The target is a tRNA ligase phosphodiesterase domain-containing protein from Magnoliopsida.

Target sequence: MVIVPVVTHNEIKSLLPVIKQLCEKDPKIKAFFEDKDLQSKAHVTLAHKGAHGVAAVAKYGEYLKRDVPVGLTSLLFSDKVAALEASLGSVDGETISSKNEWPHVTIWTAPGVPPKEANTLPELVSEGKAIRINIIPAFTISGTLEFY

Starting minibinder sequence: SVMDAAIELWRRIKRKIQASDGSPAEKERLYREAADLVYNFLKEAHDAGLIYDDFWNKYDDRDGLVDRFRNGNLVVSVMDIVIDLNAYLRRLQ

Folding the sequences together gives this model.
């Protein structure tokens, strides 16, 4: 059993206003999402015990059950995966940071594509193989820091 | 709640090690004290029906807890148990 500290927002539907606004501004976004089944839960992974070690994971325990602000700053998508770029906020003046270099919320994957494929999106954008749309101003949601 | 109590227990242990002189004898005393605190907390939760044998059996050996805390970082090791408890209770819901 692998325990993972995550910031979880349980209703992806609260993100629909952001996605709808982006769809109205850009026909490519509308066309892309018209036939996609979005994931039902939103989470930002902060660390993995196997990859980052027990000590790194344990540091998040200090914020267990705390509400963490999450700013959604960009939408990135390819033909295989879509994700929202996430900026983690502060709790009691301390910024919550992810051990992942690119914190994100995966919102869709093509059949058979694992959620971790989202990590390729920034490089794919730089290579012209994926699309980035900035969300200005950033859309803020609240997640809860929990362990799964 | 059980989780609030677990977090407070961890904070208490953290304060004790931070106040320690860091000597080997004091660290050993703290490992044993922490093991007693964690054991008794989980036993009370088990006796109250809040956790079951599948979780309790992992931590029902005081000497095992002492070894765990001695061989690892005390603060980290206690938090690892708190984290395990959080994941367990969420699976029960």
């Amino acid at each position: 059993m692998v325990i993972v500290p995550v910031v979880t927002h349980n209703e992806i539907k609260s993100l629909l206003p952001v996605i709808k606004q982006l769809c109205e501004k850009d026909p490519k976004i509308k066309a892309f999402f018209e036939d996609k089944d979005l994931q039902s839960k939103a989470h930002v992974t902060l660390a993995h015990k196997g990859a980052h070690g027990v000590a790194a994971v344990a540091k998040y325990g200090e914020y267990l059950k705390r509400d963490v602000p999450v700013g959604l700053t960009s939408l990135l998508f390819s033909d295989k995966v879509a994700a929202l770029e996430a900026s983690l906020g502060s709790v009691d003046g301390e910024t919550i940071s992810s051990k992942n270099e690119w914190p994100h919320v995966t919102i869709w994957t093509a059949p058979g594509v694992p959620p971790k494929e989202a990590n390729t999106l920034p490089e794919l954008v730089s290579e012209g193989k994926a699309i980035r749309i900035n969300i200005i101003p950033a859309f803020t949601i609240s997640g809860t820091l929990e362990f799964y | 709640s059980v989780m609030d109590a677990a977090i407070e227990l961890w904070r208490r242990i953290k304060r004790k090690i931070q106040a320690s002189d860091g000597s080997p004898a004091e660290k050993e005393r703290l490992y044993r004290e922490a093991a007693d605190l964690v054991y008794n907390f989980l036993k009370e939760a088990h006796d109250a029906g809040l956790i079951y044998d599948d979780f309790w059996n992992k931590y029902d050996d005081r000497d095992g807890l002492v070894d765990r805390f001695r061989n690892g970082n005390l603060v980290v090791s206690v938090m690892d148990i708190v984290i395990d408890l959080n994941a367990y209770l969420r699976r029960l819901q």

All structures and effects described here come from computation, and none was measured in an experiment.

What happens when the binder receives Asp63Arg, Val76Asp and Asn86Leu? The candidate comes out behind in the prediction. In the parent sequence, Val76 on helix 5 rests against target Ala55, while Asn86 touches target Leu64 and hydrogen-bonds to the backbone of target Phe147. Aspartate puts a charge at a nonpolar contact, and leucine's side chain cannot hydrogen-bond, so either could be costly. Asp63 has no stable contact. The candidate has no reliable modelled pose, leaving its new contacts unknown, and the edits are dropped.

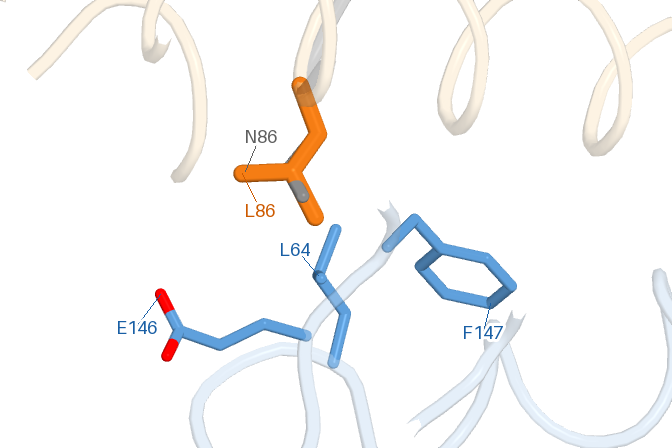
Asn86Leu laid onto the parent's pose near target Leu64, Glu146 and Phe147, with the old side chain gray, the new one orange and target residues blue. In every panel, a dashed line is a polar contact in that particular model; the description keeps to bonds found in a majority of the models.

How do Met79Phe, Asp80Glu and Arg91Tyr fare together? Predicted binding is reduced, and the parent sequence stays. All three sit on helix 5, where Met79 lies against target Ala58 and Gly61, Asp80 forms a salt bridge with target Lys49, and Arg91 touches target Met1. A rigid ring may fit that helical surface less well than flexible methionine, and glutamate keeps the charge but extends its reach. Without a dependable pose, neither idea can be checked.

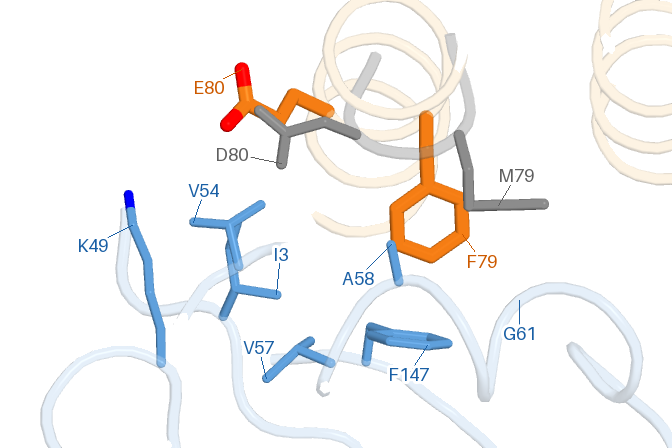
Met79Phe and Asp80Glu among target Lys49, Val54, Val57, Ala58 and Gly61.

What is the effect of Arg11Ile, Met79Val and Asp80Asn? This candidate ranks worse and is set aside, its placement uncertain. Arg11, on helix 1, only grazes target Glu62 in the parent sequence. Valine is shorter than methionine and may not reach target Ala58 and Gly61, while asparagine keeps the shape of Asp80 but lacks the charge that pairs with target Lys49.

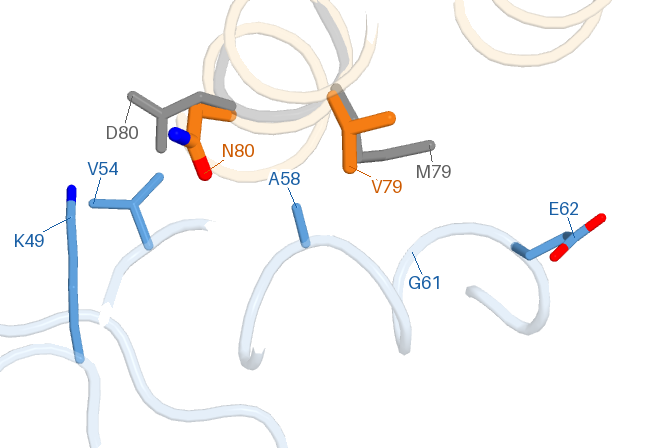
Met79Val and Asp80Asn laid onto the parent's pose near target Lys49, Val54, Ala58 and Gly61.

Where does a candidate with Met79Gln, Asp80Trp and Asn86Pro land? It falls far behind in the prediction and is discarded. Glutamine makes the contact with target Ala58 polar, and tryptophan replaces the partner of target Lys49 with a bulky, uncharged ring. Proline lacks a backbone amide hydrogen and may distort helix 5 where it meets target Phe147. Any of these could explain why no clear pose emerges.

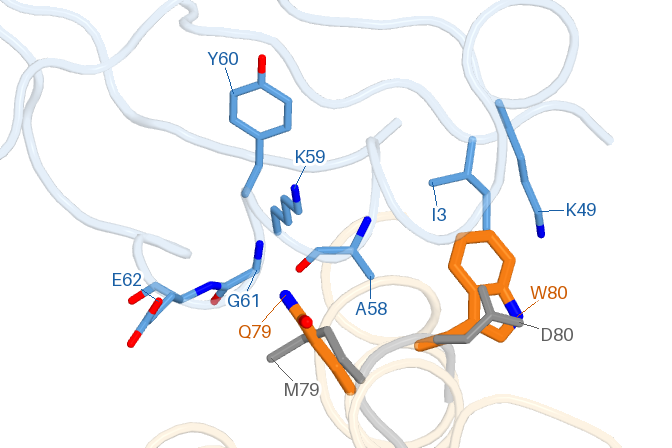
Asp80Trp and Met79Gln laid onto the parent's pose near target Lys49, Ala58 and Gly61.

What do Arg12Lys, Tyr52Lys, Asn73Gly and Tyr88His do? The set is computed to be unfavorable, yields no trustworthy pose and is not kept. Binder positions 12 and 88 lie in helices and 52 and 73 in loops, and none steadily touches the target in the parent sequence. The contacts do not explain this result.

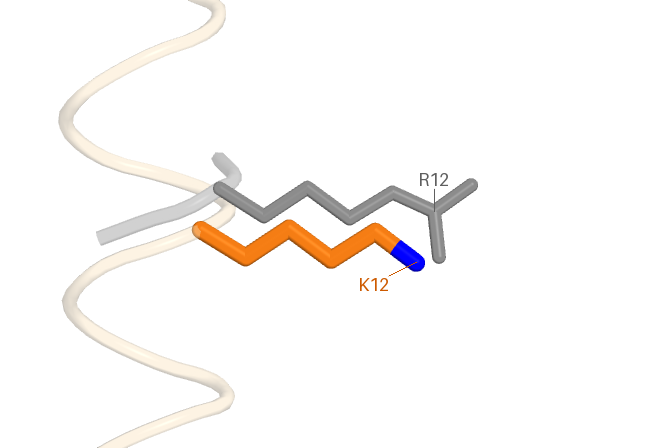
Arg12Lys, with no target residue near enough to draw.

How does the binder respond to Val82Leu, Asp84Asn and Ala87Lys? These edits are predicted to impair binding, so the parent sequence is retained. On helix 5, Val82 only brushes target Leu64, and Asp84 does the same with target Ile3. Ala87 nestles against target Ile3 and Tyr148, where a long, charged lysine could be awkward. That is an inference, since the candidate cannot be placed with confidence.

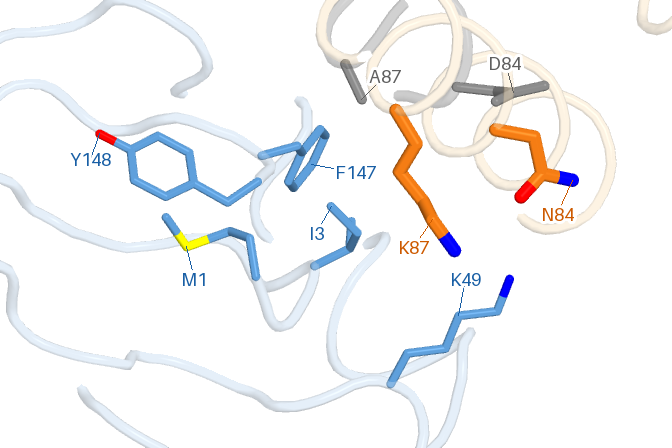
Ala87Lys and Asp84Asn beside target Met1, Ile3 and Tyr148.

What follows from Met79Thr, Val82Met, Ile83Trp and Arg90Asp? The candidate ranks much worse and is dropped, with its binding mode unresolved. Binder Ile83 sits among target Ile3, Val57, Ala58 and Phe147, a hydrophobic site that tryptophan may overfill. Binder Arg90 forms a salt bridge with target Glu146 and a hydrogen bond with target Tyr148, so aspartate would bring like charges together. Threonine also shortens the side chain facing target Ala58. The share of each edit is unknown.

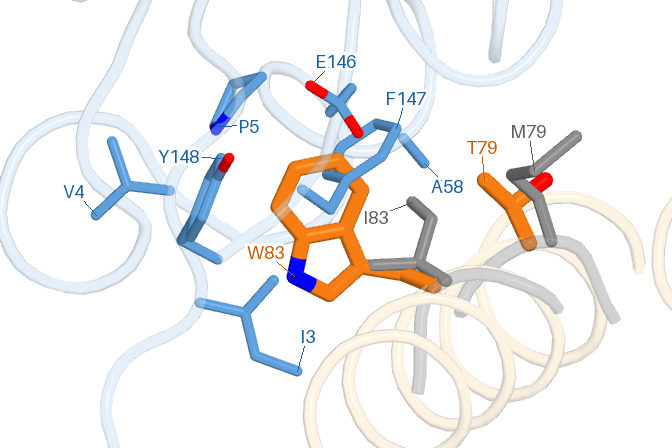
Ile83Trp and Met79Thr laid onto the parent's pose near target Ile3, Ala58 and Phe147.

What about Ser1Asp, Asn86Asp and Tyr88His? Predicted binding is reduced, no firm pose is found, and the edits are left behind. Of these binder residues, only Asn86 has a steady target contact. Aspartate matches its size but cannot donate a hydrogen bond, and its charge may be poorly suited to the surroundings of target Leu64 and Phe147.

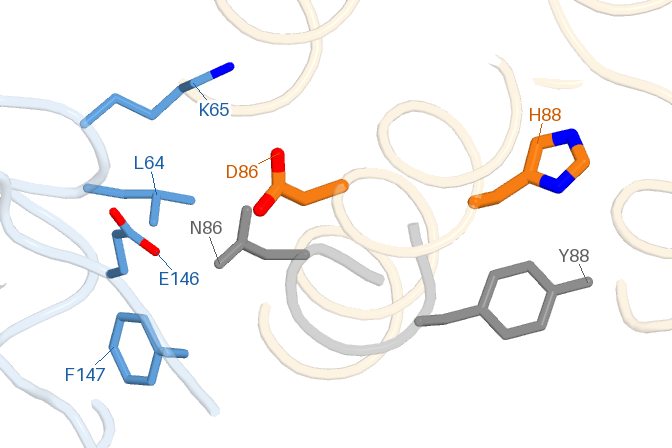
Asn86Asp and Tyr88His, with target Leu64, Lys65, Glu146 and Phe147.

How do Lys14His, Tyr52Lys and Arg62Lys compare with the parent sequence? The candidate comes out far ahead in the prediction and becomes the new parent sequence, carrying all three edits. On helix 1, Lys14 formed a salt bridge with target Glu62. His14 instead hydrogen-bonds to that glutamate and lies against it, as a compact polar ring can. Binder positions 52 and 62 have no lasting target contact before or after.

The pose also shifts. Binder Trp10 gains contact with target Gly61, Arg11 hydrogen-bonds to the backbone of target Leu64, and Met79 reaches target Val54. In exchange, binder Met79 leaves target Gly61, Ile83 leaves target Ala58, and Asn86 leaves target Leu64. Histidine may help seat helix 1 in this arrangement, but no candidate tests it alone.

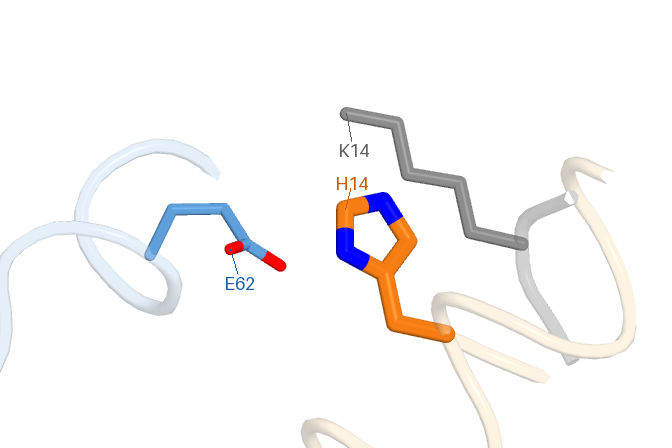
Lys14His beside target Glu62.

What comes of adding Met3Leu, Trp10Arg, Val82Tyr and Asn86Leu? The combination is computed to be strongly unfavorable and is not adopted. In the parent sequence, binder Met3 and Asn86 now lie against target Phe147, with Val82 at its edge, so a tyrosine could crowd that spot. Trp10 covers target Gly61, whose lack of a side chain leaves room for a broad ring, and arginine may cover it poorly. The pose is too uncertain to separate these effects.

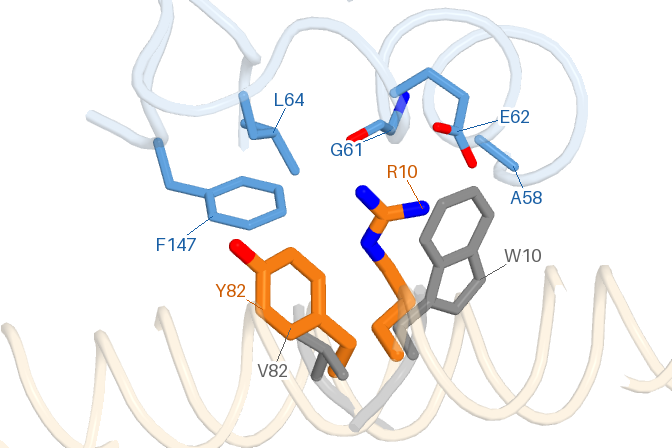
Trp10Arg and Val82Tyr laid onto the parent's pose near target Gly61, Glu62, Leu64 and Phe147.

How does the prediction treat Ile7Tyr, Asn86Tyr and Arg90Trp? It ranks the candidate far worse, and the parent sequence stands. Binder Ile7 contacts target Leu64, Asn86 contacts target Phe147, and Arg90 lies along target Tyr148. Aromatic rings can pair well with such residues, but adding this much bulk at already occupied sites may hold the helices off the surface. No convincing pose remains.

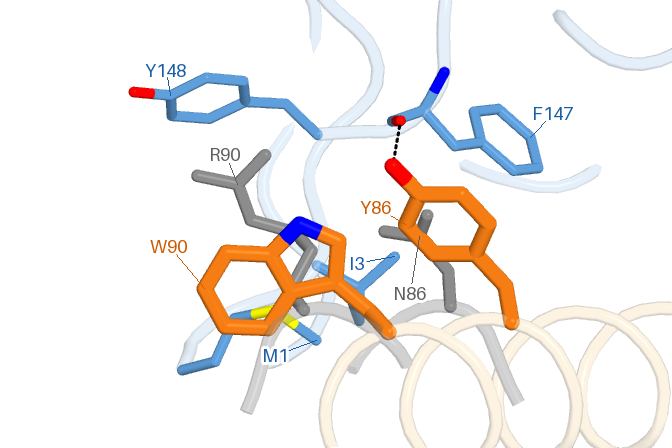
Asn86Tyr and Arg90Trp near target Ile3, Phe147 and Tyr148.

What do Asp4Pro, Trp10Phe and Arg11His bring? Predicted binding is greatly reduced, the pose is undetermined, and none is kept. Binder Asp4 forms a salt bridge with Lys65 on a target strand, which proline cannot do. Phenylalanine offers target Gly61 a smaller ring than tryptophan does. Histidine may be too short to replace the hydrogen bonds from Arg11 to the backbone of target Gly61 and Leu64.

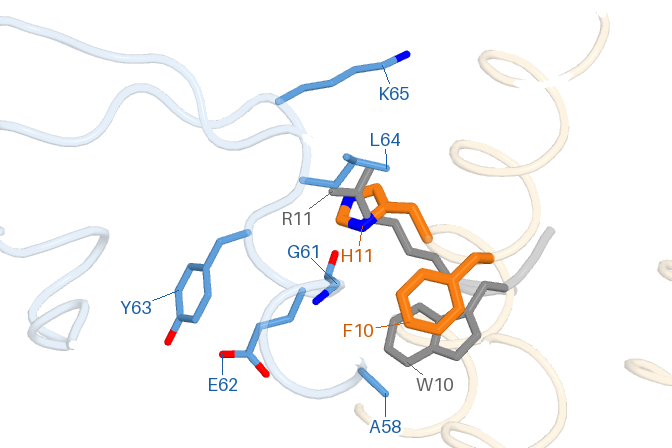
Arg11His and Trp10Phe facing target Gly61, Glu62, Leu64 and Lys65.

What is the outcome of Asp4Phe, Arg11Lys and Val82Leu? The candidate comes out well behind in the prediction and is abandoned, lacking a reliable pose. Lysine keeps a long, positive side chain for the target backbone around Leu64, and leucine modestly enlarges a residue at the edge of target Phe147. Phenylalanine is the most drastic change, removing the charge opposite target Lys65, and is the likeliest cause.

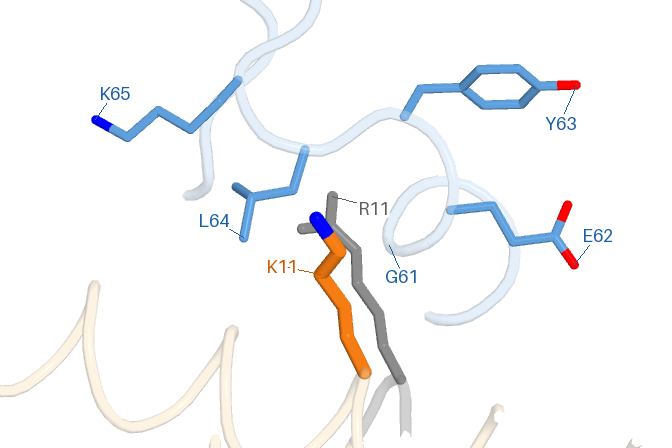
Arg11Lys next to target Gly61, Glu62, Leu64 and Lys65.

How do Asp4Ala, His14Arg, Ala87Met and Arg90Asp perform? They are predicted to impair binding severely and are not carried forward. Alanine again removes the partner of target Lys65. Arginine could pair with target Glu62 but may not reproduce the close fit of histidine. On helix 5, methionine adds bulk beside target Ile3, and aspartate offers little surface to target Tyr148. With no settled pose, these remain possibilities.

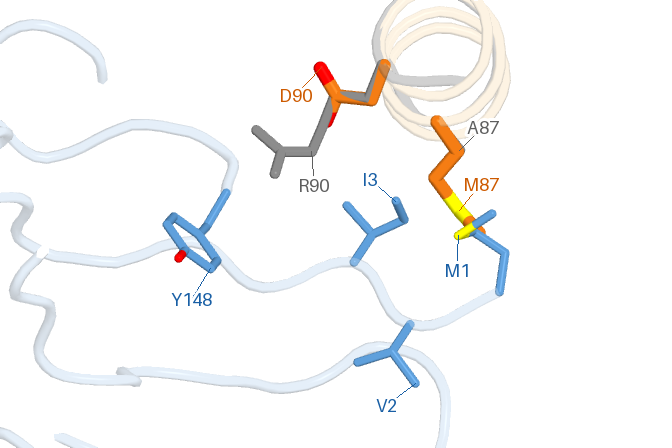
Ala87Met and Arg90Asp laid onto the parent's pose near target Met1, Ile3 and Tyr148.

Where do Met3Leu, Trp10Tyr and Asn86Arg leave the design? The candidate ranks far worse, cannot be positioned reliably and is dropped. Leucine and arginine change the shape of binder residues flanking target Phe147, and arginine adds a charge there. Tyrosine keeps a ring over target Gly61, but a smaller one. Every replacement of Trp10 so far accompanies a large predicted loss, suggesting that the full indole matters, though other edits were always present.

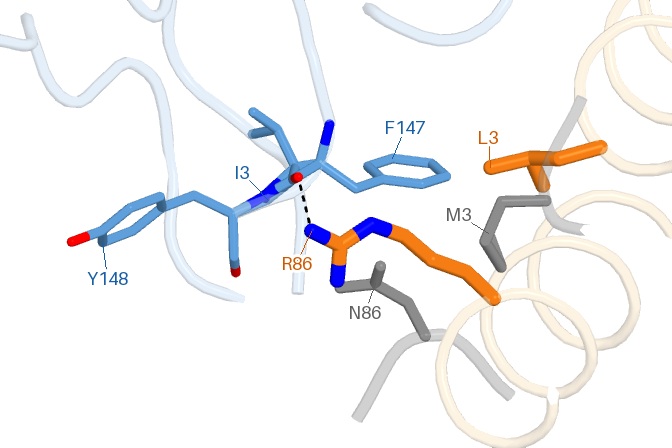
Asn86Arg and Met3Leu around target Ile3, Phe147 and Tyr148.

What results from Ile7Thr, Arg11Ile, Arg90Glu and Arg91Tyr? The set is computed to be highly unfavorable, so the parent sequence is unchanged. Threonine gives target Leu64 a smaller, more polar neighbor, and isoleucine's side chain cannot hydrogen-bond to the target backbone. Glutamate reverses the charge beside target Tyr148, while binder Arg91 no longer has a steady contact to lose. The new pose is too doubtful to show which change matters most.

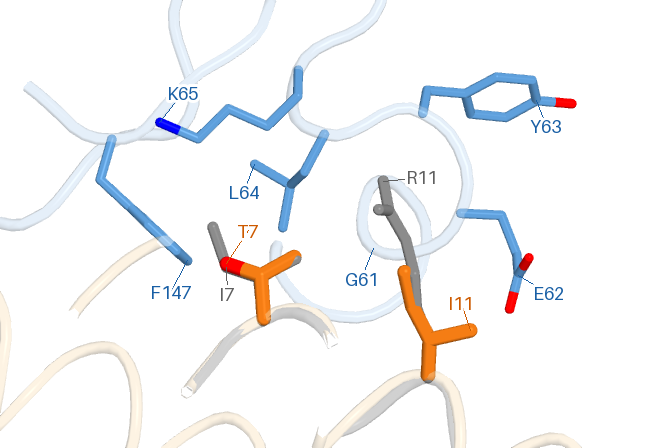
Arg11Ile and Ile7Thr laid onto the parent's pose near target Gly61, Leu64, Lys65 and Phe147.

What happens with Arg11Lys, Asn73Gly, Ser77Ala and Val82Leu? Predicted binding is improved, and all four edits enter the parent sequence. Binder Lys11 keeps the hydrogen bond to the backbone of target Leu64, gives up the one to target Gly61, and rests against target Glu62. Leu82, longer than valine, turns a glancing touch on target Phe147 into proper packing. Binder positions 73 and 77 stay free of steady contacts. Nearby, binder Met79 gains target Val57 and Ile83 gains target Lys49 and Val54, while Ala87 loses target Ile3.

Arg11Lys and Val82Leu ranked far worse when combined with Asp4Phe, which points to the value of Asp4. The comparison is imperfect, because Asn73Gly and Ser77Ala may also contribute.

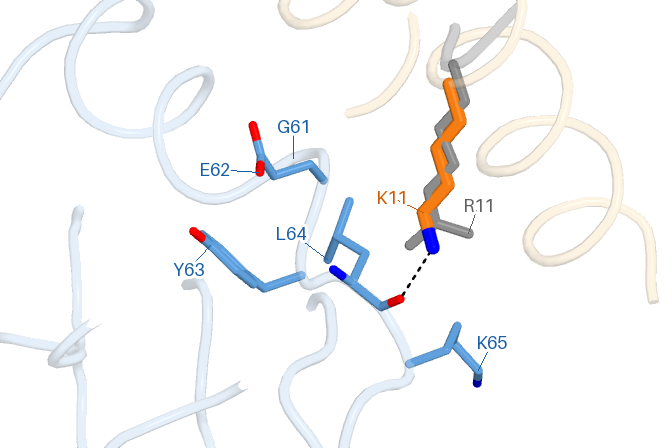
Arg11Lys alongside target Gly61, Glu62, Leu64 and Lys65.

How do Met3Trp, Met79Phe, Ile83Asp and Arg90Leu turn out? The candidate lands far behind in the prediction and is discarded without a credible pose. Binder Met79 now spans target Val54, Val57, Ala58 and Phe147, and Ile83 lies against target Lys49, Val54 and Val57. Aspartate might pair with the lysine, but it would put a charge against the valines. The new rings at binder positions 3 and 79 may crowd target Phe147, and leucine shortens the reach toward target Tyr148.

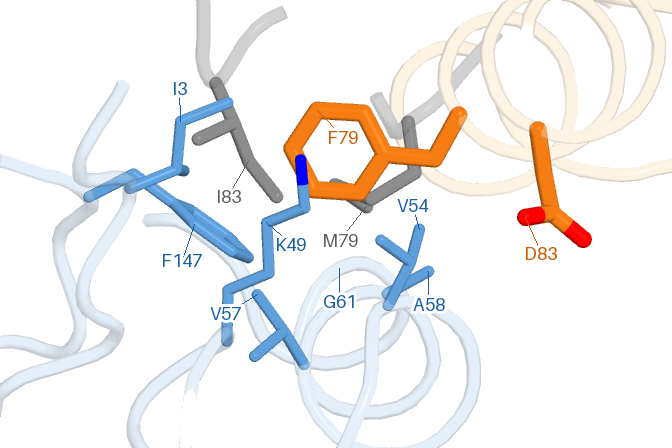
Met79Phe and Ile83Asp among target Lys49, Val54, Val57, Ala58 and Phe147.

The best design carries Arg11Lys, Lys14His, Tyr52Lys, Arg62Lys, Asn73Gly, Ser77Ala and Val82Leu. It ranks far better than the start, and its interface is predicted with confidence.

Final sequence: SVMDAAIELWKRIHRKIQASDGSPAEKERLYREAADLVYNFLKEAHDAGLIKDDFWNKYDDKDGLVDRFRNGGLVVAVMDILIDLNAYLRRLQ

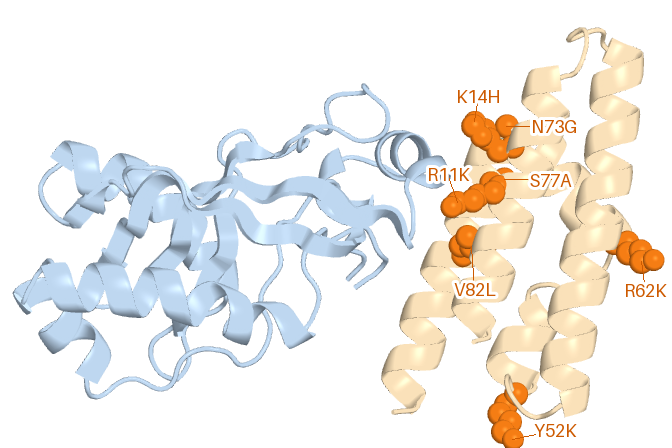
The final complex, with the target pale blue, the binder pale orange and side chains that differ from the start as orange spheres.

The predictions favor a binder that grips this target with helices 1 and 5, although edits always came in groups and single-position preferences are inferred. On helix 5, they favor medium-sized nonpolar side chains at Val76, Met79 and Ile83, covering target Val54, Ala55, Val57 and Ala58. Target Phe147 is surrounded by binder Met3, Ile7, Met79, Leu82 and Asn86. The small, neutral Asn86 also hydrogen-bonds to the backbone of target Tyr148, while the long Arg90 lies against that residue.

On helix 1, the predictions favor a broad ring at Trp10 over target Gly61, a long hydrogen-bond donor at Lys11 for the backbone of target Leu64, and a compact polar ring at His14 against target Glu62. Binder Asp4 and Asp80 supply negative charges for target Lys65 and Lys49. The predictions disfavor candidates that remove those charges, put polar or charged groups on the nonpolar patch, force larger rings into filled sites, place an acid at binder position 90, or introduce proline into the contacting helices.